Engineer: The target is a MarR family transcriptional regulator: MSSVHHEPDPHETAPSRGTEAASHPRDAFRSAPGFELLFLLQKFTTEADRYAETVRRKHGLARNDVHALNAVMEAERQGETTTPGALRERLVLSSAAMTTVIDRLEASGHLERRHSSEDRRQIEVTPTPSARETGREMFDPMVRHMLPVLADYTPQQLEFLAGIMNRLTQAIAEAREELQRS
The starting design is a 70-residue minibinder: DLGDYPWFFLESPQGILYFVLYLAALMSGDPEVLKLVEEFLEKASKAKNDDEKNKAFSEYLEKKKKYRSS
Where do they meet?

Analyst: Binder helix 1 lies among target Val66, Asn70, Met138 and Phe139. Helix 2 follows a hydrophobic strip including target Phe44, Met142 and Leu150, while helices 3 and 4 reach polar surfaces near target Glu74 and Glu159. All structures and binding outcomes here are computed, not measured.

Engineer: Pick the right word for the E11F design's binding: stronger or weaker?

Analyst: Far weaker, by prediction. Binder Glu11, in helix 1, hydrogen-bonds to target His67 and Asn70. With phenylalanine there, no reliable pose emerges, perhaps because the ring is too bulky for this polar spot.

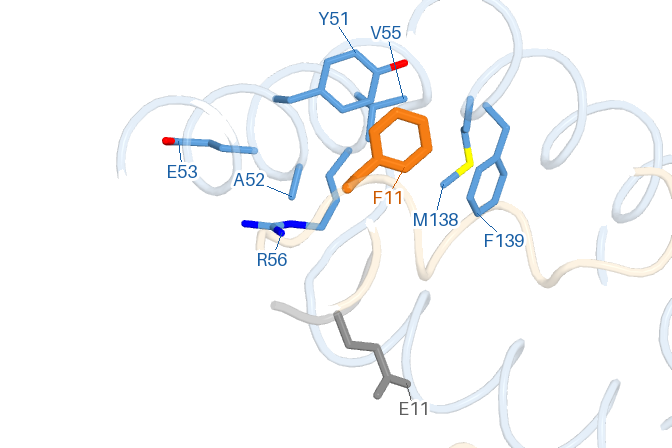
E11F overlaid on the earlier pose, with the old side chain gray, the new one orange, and target residues including Tyr51, Val55 and Met138 blue. These views use one predicted model apiece and draw its polar contacts as dashes; the text follows the consensus of the predictions, so the two can differ.

Engineer: Does E11A leave the target bound more firmly than the starting design does?

Analyst: Yes, more firmly in the model. Ala11 gives up both hydrogen bonds but still touches target Asn70, and binder Pro6 and Ile16 gain contact with target Phe139. A small, helix-friendly residue may let the binder settle better. This becomes the working design.

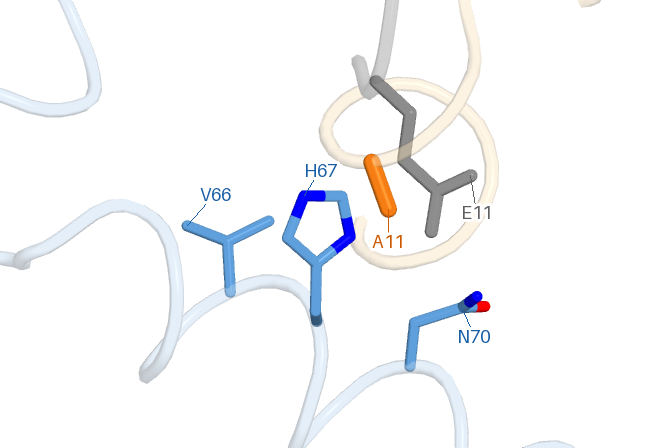
E11A beside target Val66, His67 and Asn70.

Engineer: How would you describe the impact of G3S+K63A on binding?

Analyst: Negligible, the prediction suggests. Ser3 in helix 1 only grazes target Met73, Arg132 and Arg136, where glycine had no steady contact. Position 63 in helix 4 has no lasting partner either way. Neither substitution is kept.

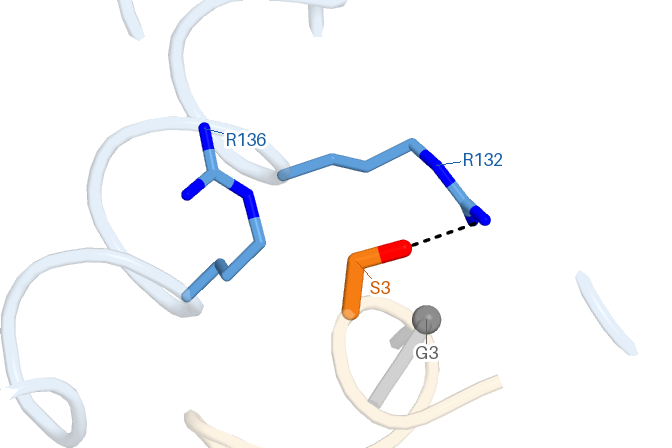
G3S beside target Arg132 and Arg136.

Engineer: Does binding survive F9I+L17P+K64T intact?

Analyst: No, predicted binding weakens sharply, leaving no dependable pose. In the working design, Phe9 touches target Phe139, Leu17 touches target Phe44, and Lys64 pairs with target Glu159. Proline could disrupt helix 2, but its effect isn't isolated.

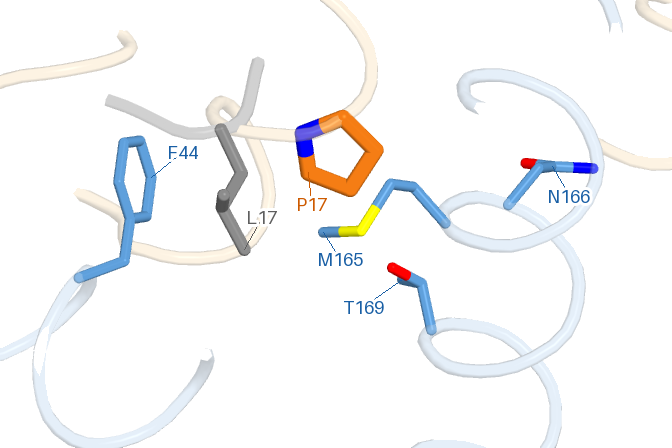
L17P with target Phe44, Met165 and Asn166.

Engineer: Would P6W be a gain or a loss for binding?

Analyst: Neither one, as modelled. Tryptophan keeps binder Pro6's contacts with target Gly135 and Phe139 and adds Arg136, but binder Glu42 loses its salt bridge to target Arg77. Such changes may cancel out, and proline stays.

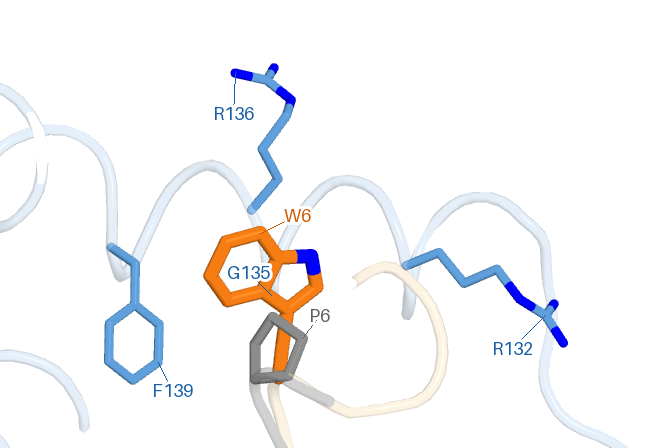
P6W beside target Gly135, Arg136 and Phe139.

Engineer: Is L23F likely to be harmful to binding?

Analyst: Yes, it is predicted to be harmful. Leu23 in helix 2 rests against target Met146, Leu147 and Leu150. Phenylalanine trades Met146 for Leu158, the pose shifts, and binder Leu10 leaves target Ala52 and Val55. The ring seems to fit only by displacing the binder.

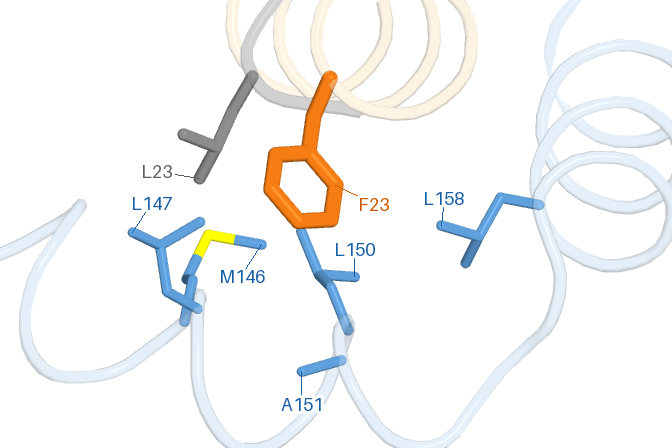
L23F among target Met146, Leu147, Leu150 and Leu158.

Engineer: Stronger or weaker: which describes binding with L10Q+K46E?

Analyst: Much weaker in the prediction, with no convincing placement. Binder Leu10 sits among target Ala52, Val55, Val66 and Met138, a nonpolar patch that probably suits glutamine poorly. Binder Lys46 touches target Gln78, and a glutamate there might repel target Glu74. Either could be responsible.

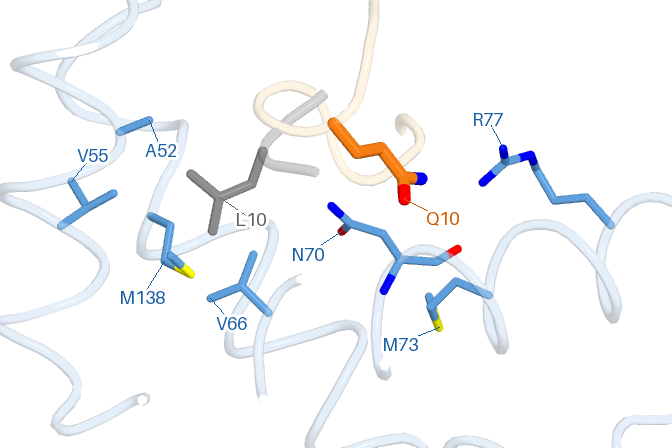
L10Q with target Ala52, Val55, Val66 and Met138.

Engineer: I'm curious whether L2S+F19M+R68A holds the target more firmly than the working design.

Analyst: No, far less firmly by prediction, and the pose is unresolved. Binder Leu2 and Arg68 only brush the target, whereas Phe19 in helix 2 lies against target Phe139, Met142 and Val143. Losing that ring is a plausible cause, though it isn't tested alone.

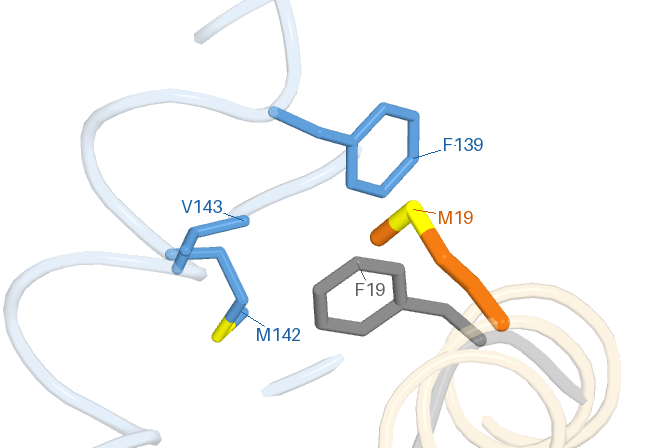
F19M overlaid on the earlier pose, with target Phe139, Met142 and Val143.

Engineer: What impact does G3S+P6A+K46R have on binding?

Analyst: Strongly positive, according to the model. Ser3 now rests on target Arg132, and Ala6 keeps proline's contacts with target Gly135 and Phe139. Arg46 in helix 3 retains target Gln78 and adds a salt bridge to Glu74, though binder Lys64 loses its own to target Glu159. The new charge pair and a more relaxed helix 1 may both help, but the credit can't be divided. All three join the working design.

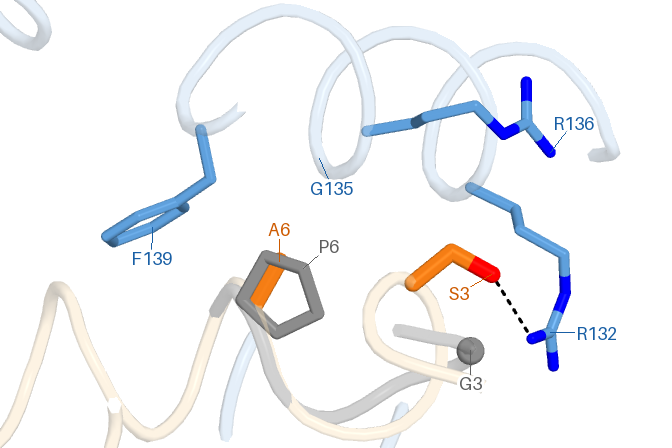
P6A and G3S beside target Arg132, Gly135, Arg136 and Phe139.

Engineer: Does binding come through F9I+E42R intact?

Analyst: No, it is expected to weaken greatly. Ile9 still touches target Phe139. Glu42 in helix 3 had a salt bridge to target Arg77 and a hydrogen bond to Gln78, and arginine keeps neither. Charge repulsion is a reasonable explanation, although F9I also appears in an earlier poor design and may contribute.

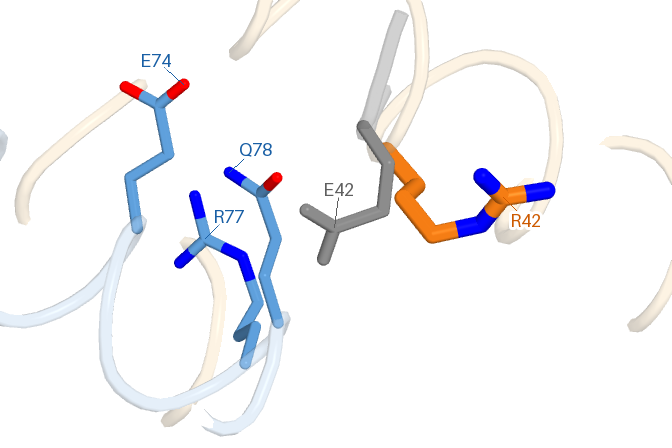
E42R with target Glu74, Arg77 and Gln78.

Engineer: Would D4E+L23F be a gain or a loss?

Analyst: A predicted loss. Glu4 preserves aspartate's salt bridge to target Arg132 and backbone hydrogen bond to Arg77. Binder Phe23 again loses target Met146, this time reaching Val143. Since L23F hurts by itself, it is the likelier cause.

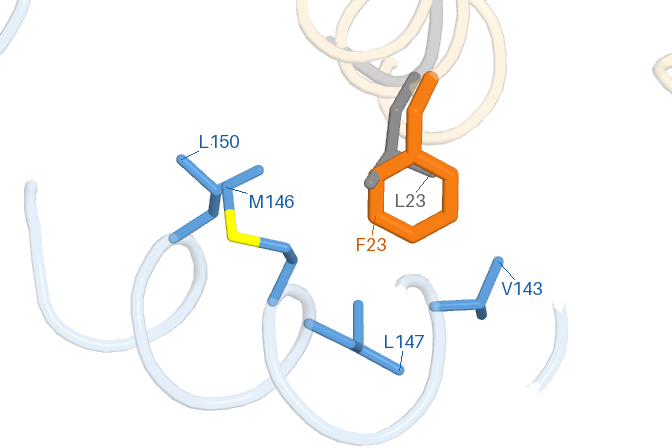
L23F among target Val143, Met146, Leu147 and Leu150.

Engineer: Is I16K likely to harm binding?

Analyst: Yes, severely, as computed. Ile16 in helix 2 nestles against target Ala48, Phe139 and Met142. Lysine leaves the latter two and forms a salt bridge with target Asp49, which apparently cannot repay the lost hydrophobic packing.

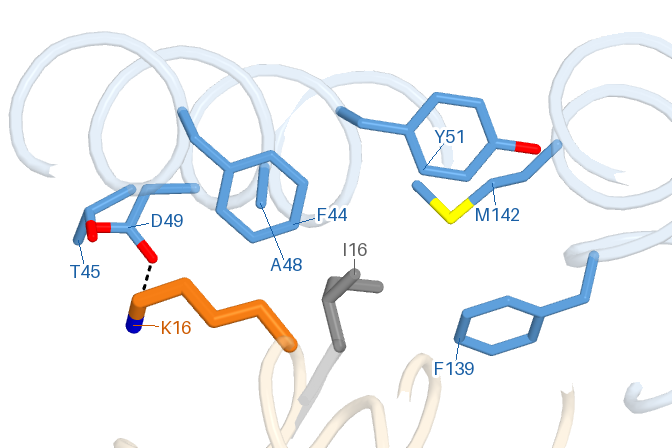
I16K with target Ala48, Asp49, Phe139 and Met142.

Engineer: Which word fits binding with W7F+F9A+M27V: stronger or weaker?

Analyst: Weaker, by a wide predicted margin. Trp7 in helix 1 fills a target pocket lined by residues including Leu61, Val66, Leu69, Met73 and Met138, and hydrogen-bonds to the backbone of target Ala131. Phenylalanine reaches less of that lining and cannot make the bond. Ala9 still touches target Phe139, while Val27 loses methionine's contact with target Leu147. All three side chains shrink, so the cost may be shared.

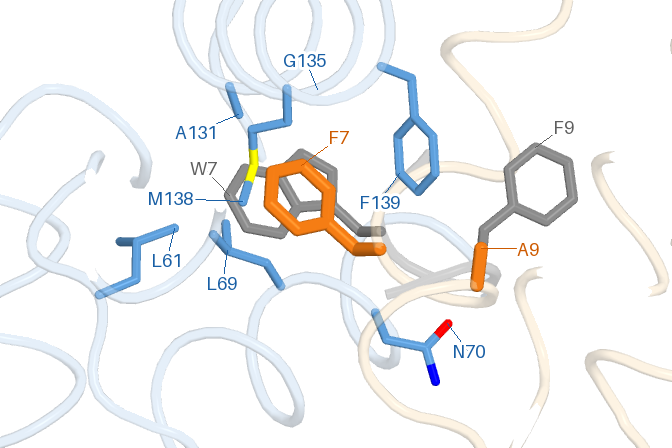
W7F and F9A with target Leu61, Leu69, Ala131, Met138 and Phe139.

Engineer: Does D4S+R46Y leave the target more firmly bound than the working design does?

Analyst: No, less firmly in the model. Ser4 keeps the backbone hydrogen bond to target Arg77 but loses the salt bridge to Arg132. Tyr46 hydrogen-bonds to target Gln78 but cannot pair charges with Glu74. Neutral contacts seem not to replace these salt bridges.

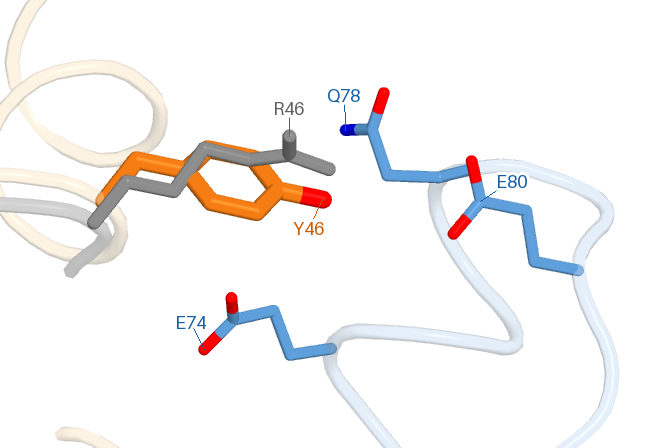
R46Y beside target Glu74, Gln78 and Glu80.

Engineer: How would you describe the effect of F19W?

Analyst: Very negative, by prediction. Tryptophan keeps phenylalanine's contacts with target Phe139, Met142 and Val143 and adds Met146, while binder Leu10 loses target Val55. Crowding is possible, but the contacts don't explain so large a drop.

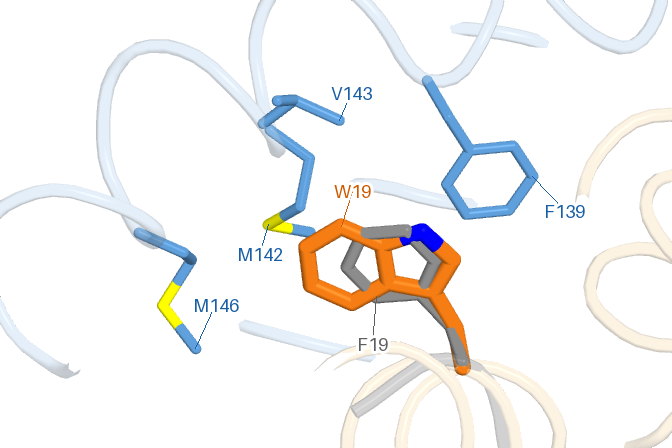
F19W among target Phe139, Met142, Val143 and Met146.

Engineer: Does binding survive L2I+V20I intact?

Analyst: Yes, and it is predicted to improve. Val20 in helix 2 only skims target Met146, whereas isoleucine sits against Phe44, Met146 and Leu150. Binder position 2 stays marginal, so filling space at position 20 is the likelier explanation, though it isn't isolated. Both enter the working design.

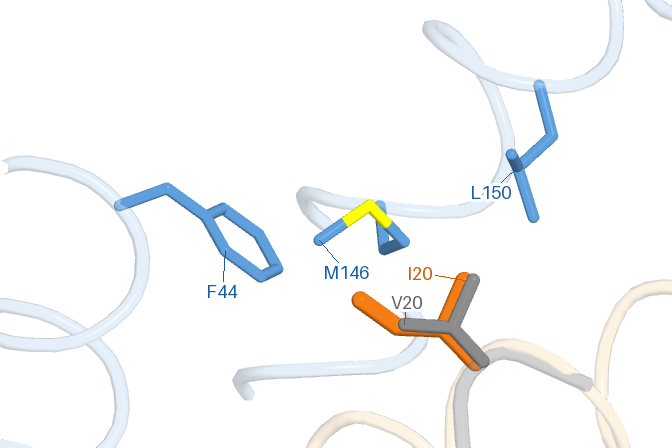
V20I among target Phe44, Met146 and Leu150.

Engineer: Would W7S be a gain or a loss for binding?

Analyst: A large predicted loss, with no trustworthy pose. Serine is too short to fill binder Trp7's pocket or, presumably, to reach the backbone of target Ala131. This lone substitution supports tryptophan's role as an anchor.

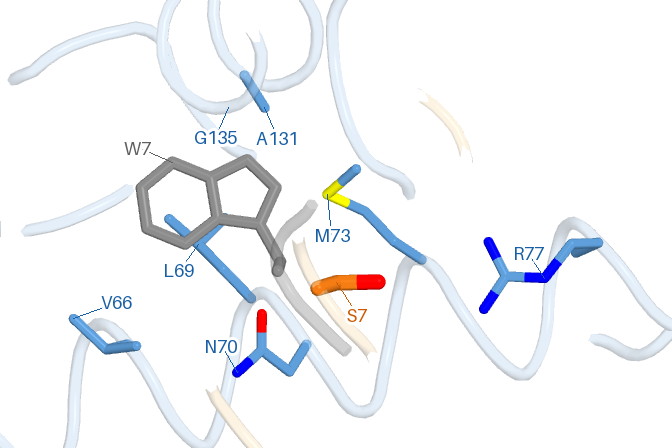
W7S with target Val66, Leu69, Met73 and Ala131.

Engineer: Which design comes out best overall?

Analyst: The one carrying L2I+G3S+P6A+E11A+V20I+K46R, with a confidently modelled interface and far better predicted binding than the start: DISDYAWFFLASPQGILYFILYLAALMSGDPEVLKLVEEFLEKASRAKNDDEKNKAFSEYLEKKKKYRSS

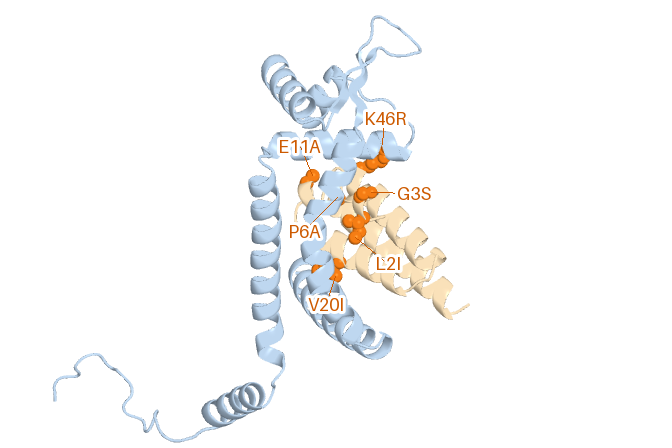
The final complex, with the target pale blue, the binder pale orange, and side chains that differ from the start as orange spheres.

Engineer: What does this target want from a binder?

Analyst: The predictions favor a closely sized hydrophobic face. On helix 1, that means Trp7 in its pocket, Leu10 on the neighboring nonpolar patch, and a small alanine at position 11, while position 6 is tolerant. On helix 2, it means Ile16, Phe19, Ile20 and Leu23, flanked by Leu17 and Met27.

Around that face, they favor complementary charges: binder Asp4, Glu42 and Arg46 opposite target Arg132, Arg77 and Glu74, respectively.

They argue against shrinking binder Trp7, putting lysine at 16, adding a ring at 11 or 23, or enlarging the ring at 19. On evidence from combined substitutions only, they also disfavor proline within helix 2, a polar residue at 10, and removing or reversing the surrounding charges.